# Tuning a nanobody against a Chryseobacterium immunity protein

The target is an immunity protein 35 domain-containing protein from Chryseobacterium.

Target sequence: MLTENEILKIAKKYVSESEKDFKTQMVLLEDYIVKKSYGYIFFYTTKAKFENPESEIDIVGNAPFIVERKSGKIVEFGTARSSTYYIEEYEAGRWPLKNF

Starting nanobody, numbered sequentially along the chain: EVQLQASGGGLVQPGGSLRLSCAASGIGVDVFVMSWYRQAPGKQREVVATIFPNGRTKYQDSVEGRFTISRDMAKNTVYLQMNSLKPEDTAVYFCNALEPFPRLLDYWGQGTQVTVSS

Modelled complex:
Amino acid sequence: MLTENEILKIAKKYVSESEKDFKTQMVLLEDYIVKKSYGYIFFYTTKAKFENPESEIDIVGNAPFIVERKSGKIVEFGTARSSTYYIEEYEAGRWPLKNF
Amino acid sequence: EVQLQASGGGLVQPGGSLRLSCAASGIGVDVFVMSWYRQAPGKQREVVATIFPNGRTKYQDSVEGRFTISRDMAKNTVYLQMNSLKPEDTAVYFCNALEPFPRLLDYWGQGTQVTVSS
């Protein structure tokens, strides 16, 4: 079982590495961390959007993600459905979708 | 399918207390940013108190020290404890749930009237 600090470090690294893909500064939203028995759920966005949520300029593909407490494995959600939907599907064993 | 049911309003004398409740379904109160707003007659709706998924809280300056937002995750309910009530707190109070980034969709409950008068 990973500690809270180990989980947070994994999440921060993931968000920092996403800056290469999004080509902008990204921020992990610490106030938005959801703590579950199986892991922590993280939300992140661009610094620009965080500082100006009213902006119509935005990015796509910054899906919330879980860092699993047992292994530190990252499970990404999607962006098309609510975070509640993905949490429910994950807890039921239906998310992530099977590869075939 | 998201429902937010606010209750607990009423008539109270200045200096009195009330506790508002917001029972949620279709969302988790520990997953969404939960807020109380209020709207007095002829005024714009304004945020009063917010509780973030991690439990951190924020308050409008005029209510800080008098109001406390809290939640009971087992009941999926958010509360607003209002103490030392003043006539300027008279308003319809609304519960709001904001889905975090990236969607940023929000949902509103029906209002509950709070009236503070001598």
């Amino acid at each position: 079982m990973l500690t809270e600090n180990e989980i947070l470090k994994i999440a921060k690294k993931y968000v920092s590495e996403s800056e290469k893909d999004f080509k902008t500064q990204m921020v992990l939203l610490e106030d938005y961390i959801v703590k579950k028995s199986y892991g922590y759920i993280f939300f992140y966005t661009t610094k620009a959007k965080f500082e100006n949520p009213e902006s119509e300029i935005d990015i796509v593909g910054n899906a919330p993600f879980i860092v699993e407490r047992k292994s530190g494995k990252i499970v990404e959600f999607g962006t098309a459905r609510s975070s509640t939907y993905y949490i429910e599907e994950y807890e039921a064993g239906r998310w992530p979708l099977k590869n075939f | 399918e998201v429902q937010l049911q606010a209750s607990g309003g009423g008539l109270v004398q200045p200096g009195g207390s009330l506790r508002l409740s917001c029972a949620a379904s279709g969302i988790g109160v520990d997953v969404f940013v939960m807020s109380w707003y209020r709207q007095a007659p002829g005024k714009q709706r304004e945020v009063v108190a917010t509780i973030f998924p991690n439990g951190r809280t924020k308050y409008q300056d005029s209510v800080e020290g008098r109001f406390t937002i809290s939640r009971d995750m087992a009941k999926n309910t958010v509360y607003l404890q209002m103490n030392s009530l003043k006539p300027e707190d008279t308003a319809v109070y609304f519960c709001n749930a904001l889905e975090p980034f990236p969607r940023l969709l929000d949902y509103w409950g029906q209002g509950t009237q709070v009236t503070v008068s001598s």

All structures and binding effects described here are computed predictions, not measurements.

## 1. Ile27Glu

Q: The binder's Ile27, in the CDR1 loop, just grazes target Thr84. Is Ile27Glu expected to increase affinity for the target?

A: No; a decrease is expected, and the starting design remains the running best. The variant cannot be placed on the target with confidence. So faint a contact hardly explains this, though swapping a hydrophobic side chain for a charged one may unsettle the loop.

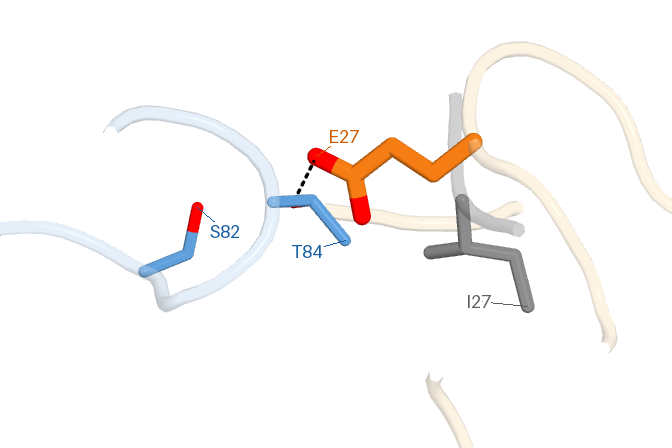
Ile27Glu near target Ser82 and Thr84, with the old side chain in gray, the new one in orange and target residues in blue. Each close-up shows one of several predicted models, with close polar atoms joined by dashes; a bond that most other predictions lack is treated as absent in the text.

## 2. Gly26Leu

Q: Next door in CDR1, Gly26 also brushes target Thr84. How should Gly26Leu rank against the running best in predicted binding?

A: About level, so the substitution is not kept. Leucine makes the same glancing contact, suggesting that its extra bulk finds little to engage.

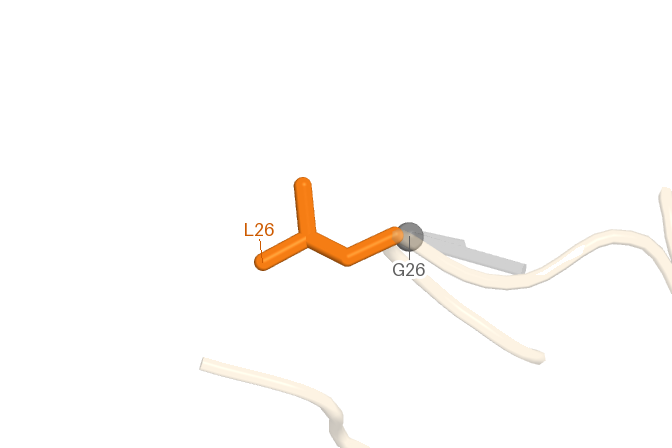
Gly26Leu, with no target residue close enough to be drawn.

## 3. Pro102Ser

Q: In the binder's CDR3, Pro102 rests against target Pro64 and Thr79. Does Pro102Ser improve or worsen predicted binding?

A: It improves it, and this candidate becomes the running best. The serine itself makes no lasting contact with the target, but its neighbors rearrange. Binder Phe101 leaves target Leu29 and picks up Phe43 and Asn62. Binder Glu99 trades its contacts with target Ser82 and the Ser83 backbone for a hydrogen bond to the Ser83 side chain. Removing proline's rigid ring may let the loop settle into a better fit.

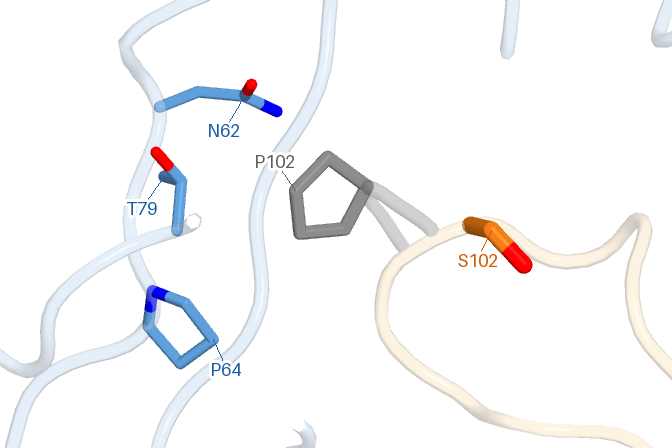
Pro102Ser beside target Asn62, Pro64 and Thr79.

## 4. Asn54Asp

Q: Asn54, in CDR2, lies against target Asp31 and hydrogen-bonds to the backbone of Glu30, while its own backbone pairs with those of Asp31 and Ile33. Would Asn54Asp be a predicted gain or loss for binding?

A: A large loss, so it is dropped. No reliable binding arrangement emerges. Aspartate has nearly the shape of asparagine, but it brings a negative charge that the target's Glu30 and Asp31 probably repel.

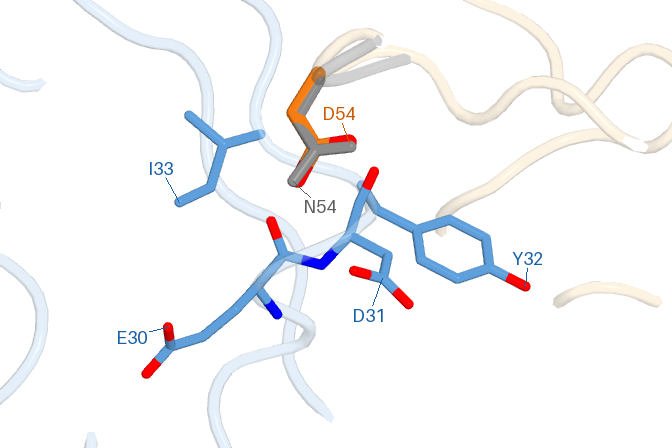
Asn54Asp, overlaid on the earlier design's pose, with target Glu30, Asp31, Tyr32 and Ile33.

## 5. Asn54Tyr

Q: Binder Asn54 again starts out hydrogen-bonded to the backbone of target Glu30, Asp31 and Ile33. Is the Asn54Tyr variant modelled to hold the target more tightly?

A: Seemingly not; its predicted grip loosens sharply, and the running best stands. The variant's position on the target is uncertain. A large aromatic ring may be hard to accommodate where the two backbones run so close together.

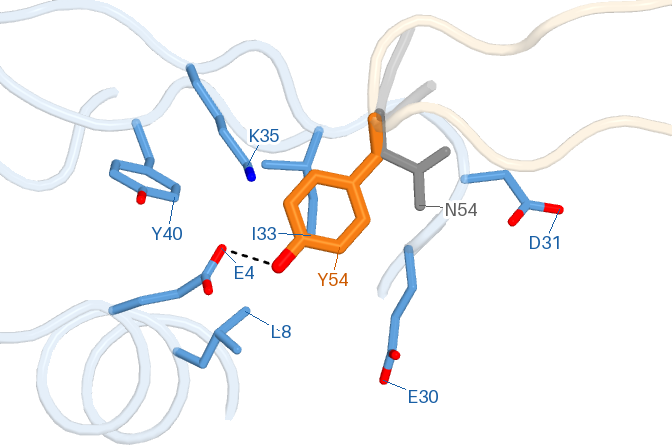
Asn54Tyr among target residues including Glu30, Asp31, Ile33, Lys35 and Tyr40.

## 6. Asn54Ser

Q: What is the predicted binding outcome of Asn54Ser, which puts a smaller polar residue at this CDR2 contact with target Glu30, Asp31 and Ile33?

A: A large reduction, and the substitution is discarded. Serine keeps the backbone pairing and still touches Asp31, hydrogen-bonding to that residue's backbone in place of Glu30's. Such modest changes do not readily explain the size of the drop, although serine may fill too little of the site.

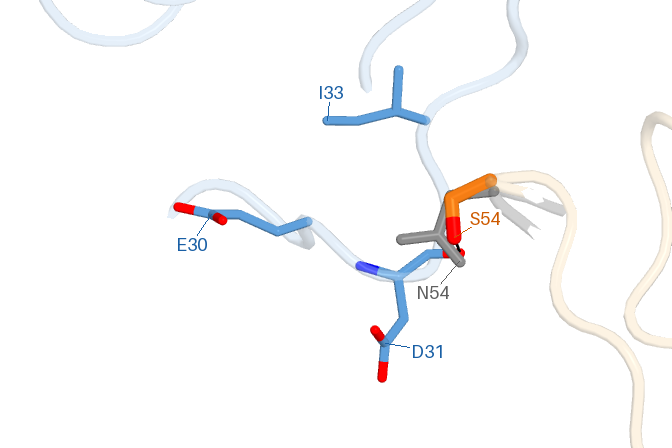
Asn54Ser with target Glu30, Asp31 and Ile33.

## 7. Asn54Ile

Q: Isoleucine offers a branched hydrocarbon where binder Asn54 has an amide bonded to the target's Glu30 backbone. Is Asn54Ile expected to increase affinity?

A: Yes, an increase is expected, and Ile54 joins Ser102 in the running best. The bond to Glu30 goes, but the backbone pairing survives, and the side chain now nestles against target Ile33 as well as Asp31. Taken together, the variants suggest a preference for an uncharged, medium-sized residue, with hydrophobic contact more than making up for the lost hydrogen bond. Isoleucine's branching may also favor an extended backbone suited to the pairing.

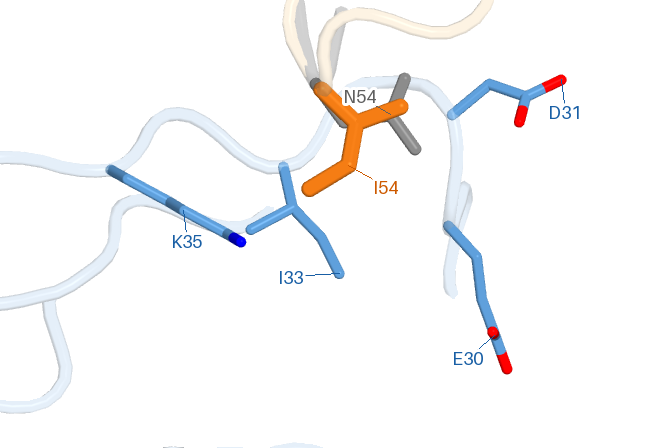
Asn54Ile with target Glu30, Asp31, Ile33 and Lys35.

## 8. Phe101Pro

Q: In the running best, CDR3's Phe101 spreads across target Phe43, Asn62, Pro64 and Thr79. Where should Phe101Pro rank in predicted binding?

A: Below the running best, so phenylalanine stays. Proline reaches only Phe43, and binder Arg103 loses touch with target Leu29. The smaller ring probably cannot cover this patch, and it may also constrain the loop.

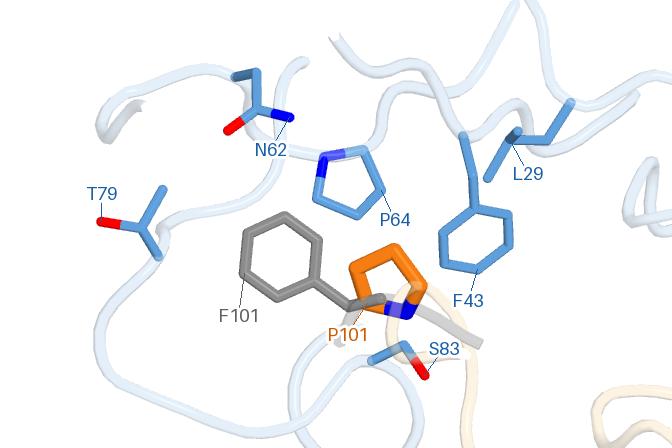
Phe101Pro with target residues including Leu29, Phe43, Asn62, Pro64 and Thr79.

## 9. Leu104Val

Q: Leu104, farther along CDR3, has no consistent contact with the target. Does Leu104Val make predicted binding better or worse?

A: Better, and Val104 is carried forward with Ile54 and Ser102. Although shorter, valine meets target Pro53. Binder Arg103 also comes to lie against target Phe50 and hydrogen-bonds to its backbone. The compact side chain may let this stretch of CDR3 sit closer, helping its neighbor as well as itself.

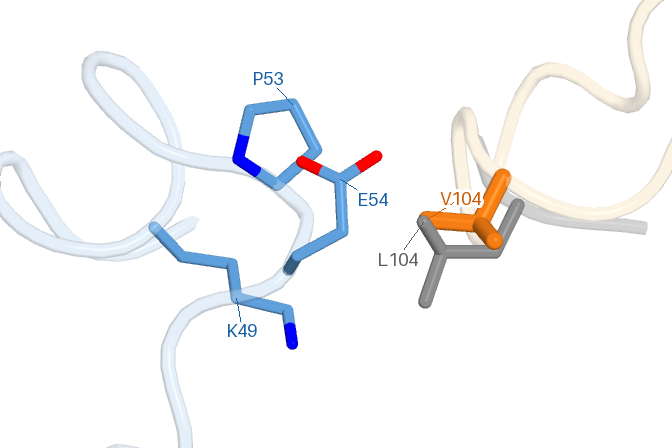
Leu104Val near target Lys49, Pro53 and Glu54.

## 10. Pro100Gly

Q: CDR3's Pro100 sits against the aromatic rings of target Tyr32 and Phe43. Is Pro100Gly computed to be a gain or a loss for binding?

A: A large loss, and it is not adopted. Glycine only skims those rings, and the binder shifts on the target. Binder Glu99 gains contacts with target Ser82 and Ser83, but Phe101 pulls away from Phe43, Asn62 and Pro64. This proline likely supplies both a nonpolar surface and the stiffness that positions Phe101.

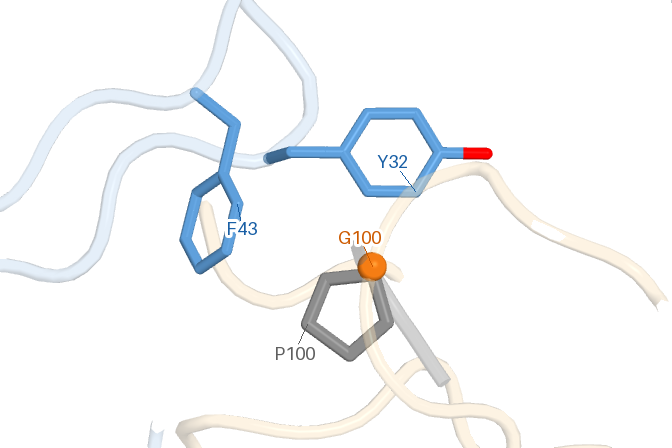
Pro100Gly with target Tyr32 and Phe43.

## 11. Asp30Asn

Q: The binder's Asp30, in CDR1, forms a salt bridge with target Lys36. Do the predictions have Asp30Asn holding on more tightly?

A: Seemingly not; its modelled grip loosens, so aspartate is retained. The salt bridge disappears, leaving only a light touch on target Val34. Since asparagine is about the same size, the missing charge is the likely cause.

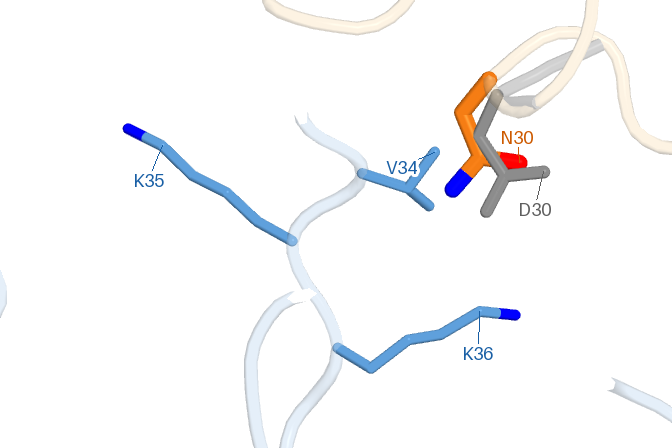
Asp30Asn near target Val34, Lys35 and Lys36.

## 12. Arg56Tyr

Q: Arg56, in CDR2, makes a salt bridge to target Asp31. What binding outcome is predicted for Arg56Tyr?

A: A large reduction, leaving the running best unchanged. The modelling finds no convincing placement for this variant. Tyrosine cannot supply arginine's positive charge, which probably helps anchor CDR2 on this acidic part of the target.

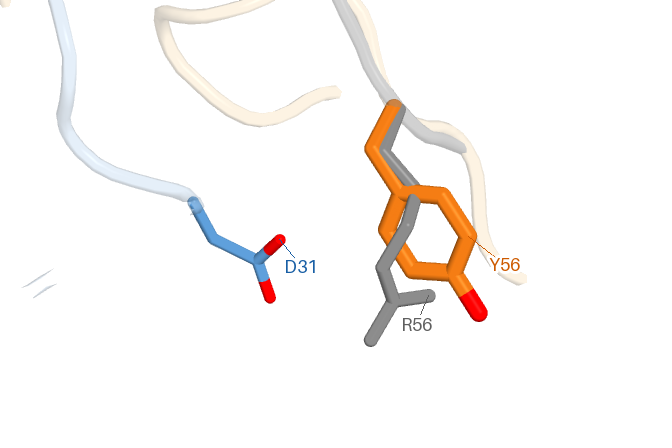
Arg56Tyr, overlaid on the earlier design's pose, with target Asp31.

## 13. Asp30Ala

Q: Back in CDR1, binder Asp30 pairs with target Lys36. Is Asp30Ala expected to raise affinity?

A: No; a large decrease is expected, and the candidate is set aside. Alanine loses the salt bridge and merely grazes target Val34. Over in CDR3, Arg103 also loses its hydrogen bond to the target's Phe50 backbone. Both replacements at position 30 point to the value of the charge, and alanine may fare worse because it gives up size and polarity too.

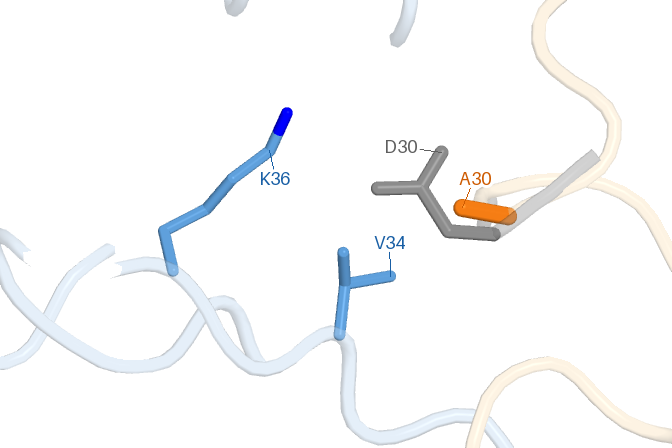
Asp30Ala near target Val34 and Lys36.

## 14. Phe52Val

Q: The ring of Phe52, in CDR2, lies against target Asp31 and Tyr32. How does Phe52Val rank against the running best for predicted binding?

A: Far below it, so the substitution goes no further. Valine still touches Asp31 but no longer reaches Tyr32. Being hydrophobic is apparently not enough here without the reach and flat face of a ring.

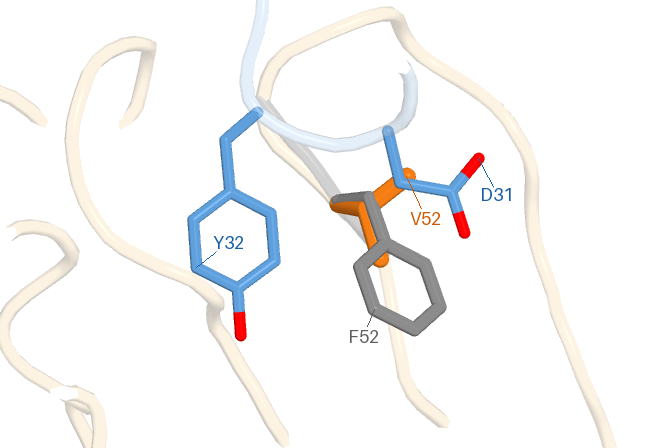
Phe52Val with target Asp31 and Tyr32.

## 15. Val31Asn

Q: The binder's Val31, in CDR1, tucks against target Val34 and Ile87. Should we expect Val31Asn to improve or worsen binding?

A: It is predicted to worsen it greatly, and valine stays. Asparagine keeps those contacts and adds hydrogen bonds to target Ser83 and Thr84, while the backbone of binder Gly28 also bonds to Thr84. However, binder Arg103 loses its hold on target Lys49 and Phe50. The new bonds probably fail to repay that loss and the cost of taking a polar amide out of water and placing it against hydrophobic side chains.

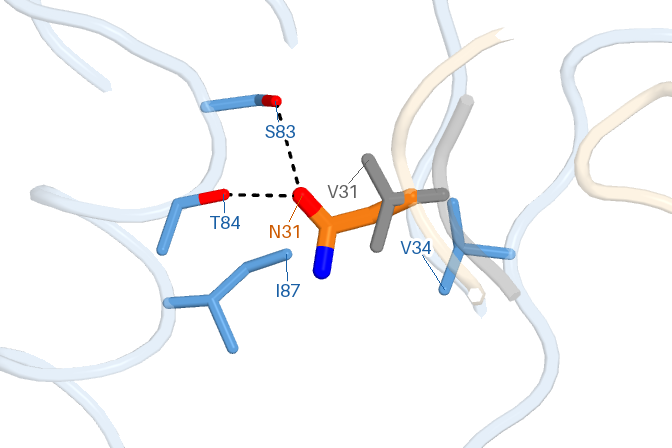
Val31Asn with target Val34, Ser83, Thr84 and Ile87.

## 16. Phe52Tyr

Q: Phe52Tyr adds a hydroxyl to the CDR2 ring that contacts target Asp31 and Tyr32. Would that be a gain or a loss in predicted binding?

A: Neither one, so the running best keeps Phe52. Tyrosine touches the same target residues, and its hydroxyl finds no new partner. The shared aromatic ring seems to do the work.

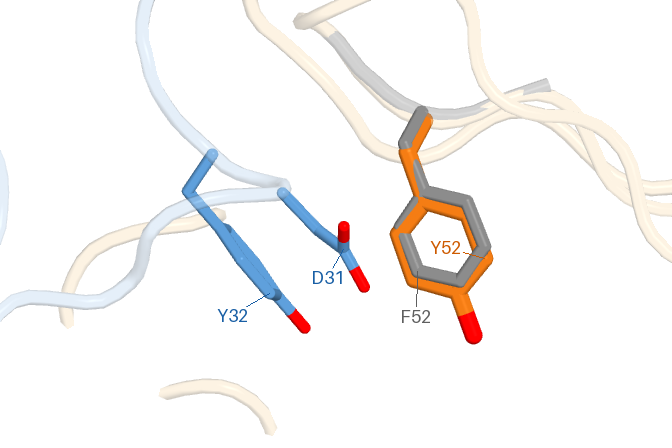
Phe52Tyr with target Asp31 and Tyr32.

## 17. Phe52Asp

Q: Phe52Asp replaces that same ring, against target Asp31 and Tyr32, with a short acidic side chain. Is this variant predicted to hold on more tightly?

A: Seemingly not; its computed grip is far looser, and it is not kept. No dependable model of the complex results. Aspartate removes the aromatic surface and probably adds repulsion from target Asp31.

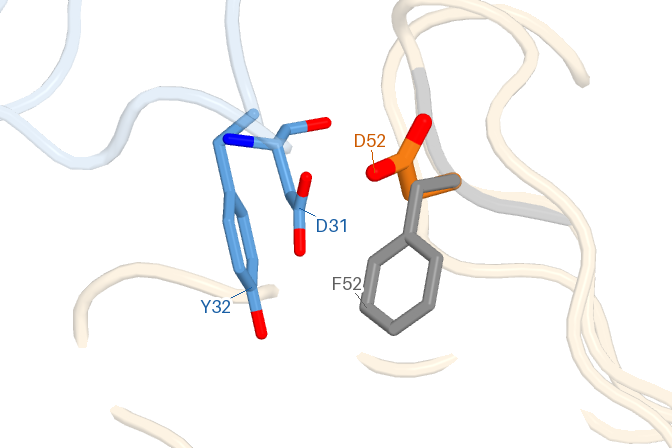
Phe52Asp, overlaid on the earlier design's pose, with target Asp31 and Tyr32.

## The best design

The overall best is candidate 9, which carries Asn54Ile, Pro102Ser and Leu104Val. It is predicted to bind far better than the starting nanobody, and its interface is modelled with confidence.

Final sequence: EVQLQASGGGLVQPGGSLRLSCAASGIGVDVFVMSWYRQAPGKQREVVATIFPIGRTKYQDSVEGRFTISRDMAKNTVYLQMNSLKPEDTAVYFCNALEPFSRVLDYWGQGTQVTVSS

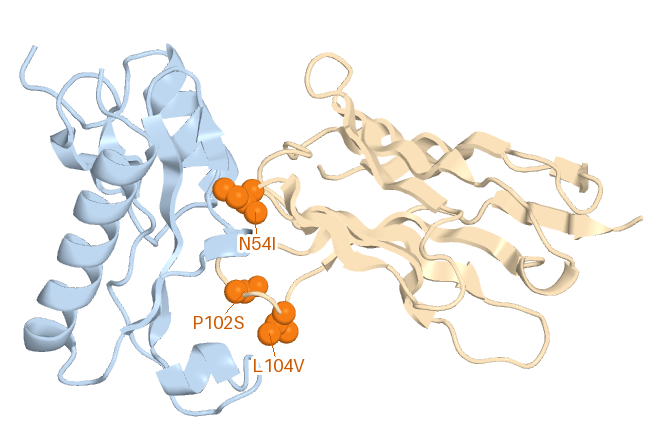
The whole final complex, with the target in pale blue, the binder in pale orange and the side chains that differ from the start as orange spheres.

## What this target wants from a binder

The predictions favor a binder that grips the target's stretch from Asp31 to Lys36, with complementary charges at either end: binder Arg56 for target Asp31, and binder Asp30 for target Lys36.

Between those salt bridges, they favor well-fitted, largely nonpolar side chains. Binder position 52 needs an aromatic ring, phenylalanine or tyrosine, against target Tyr32, which binder Val33 and Pro53 also touch. Position 54 does best with isoleucine, which combines backbone pairing with contact to target Ile33. Position 31 prefers valine to a polar amide beside target Val34 and Ile87.

In CDR3, the models favor Pro100 against target Tyr32 and Phe43, and the broad ring of Phe101 over target Phe43, Asn62 and Pro64. Serine at 102 and valine at 104 seem to help the loop settle, with Arg103 hydrogen-bonding to the backbone of target Lys49 and Phe50.

The predictions argue against acidic residues at binder positions 27, 52 and 54, a very small or bulky residue at 54, breaking either salt bridge, and shrinking the side chains at 52, 100 or 101. Extra bulk at 26 brings no expected benefit, and extra hydrogen bonds are no guarantee of one.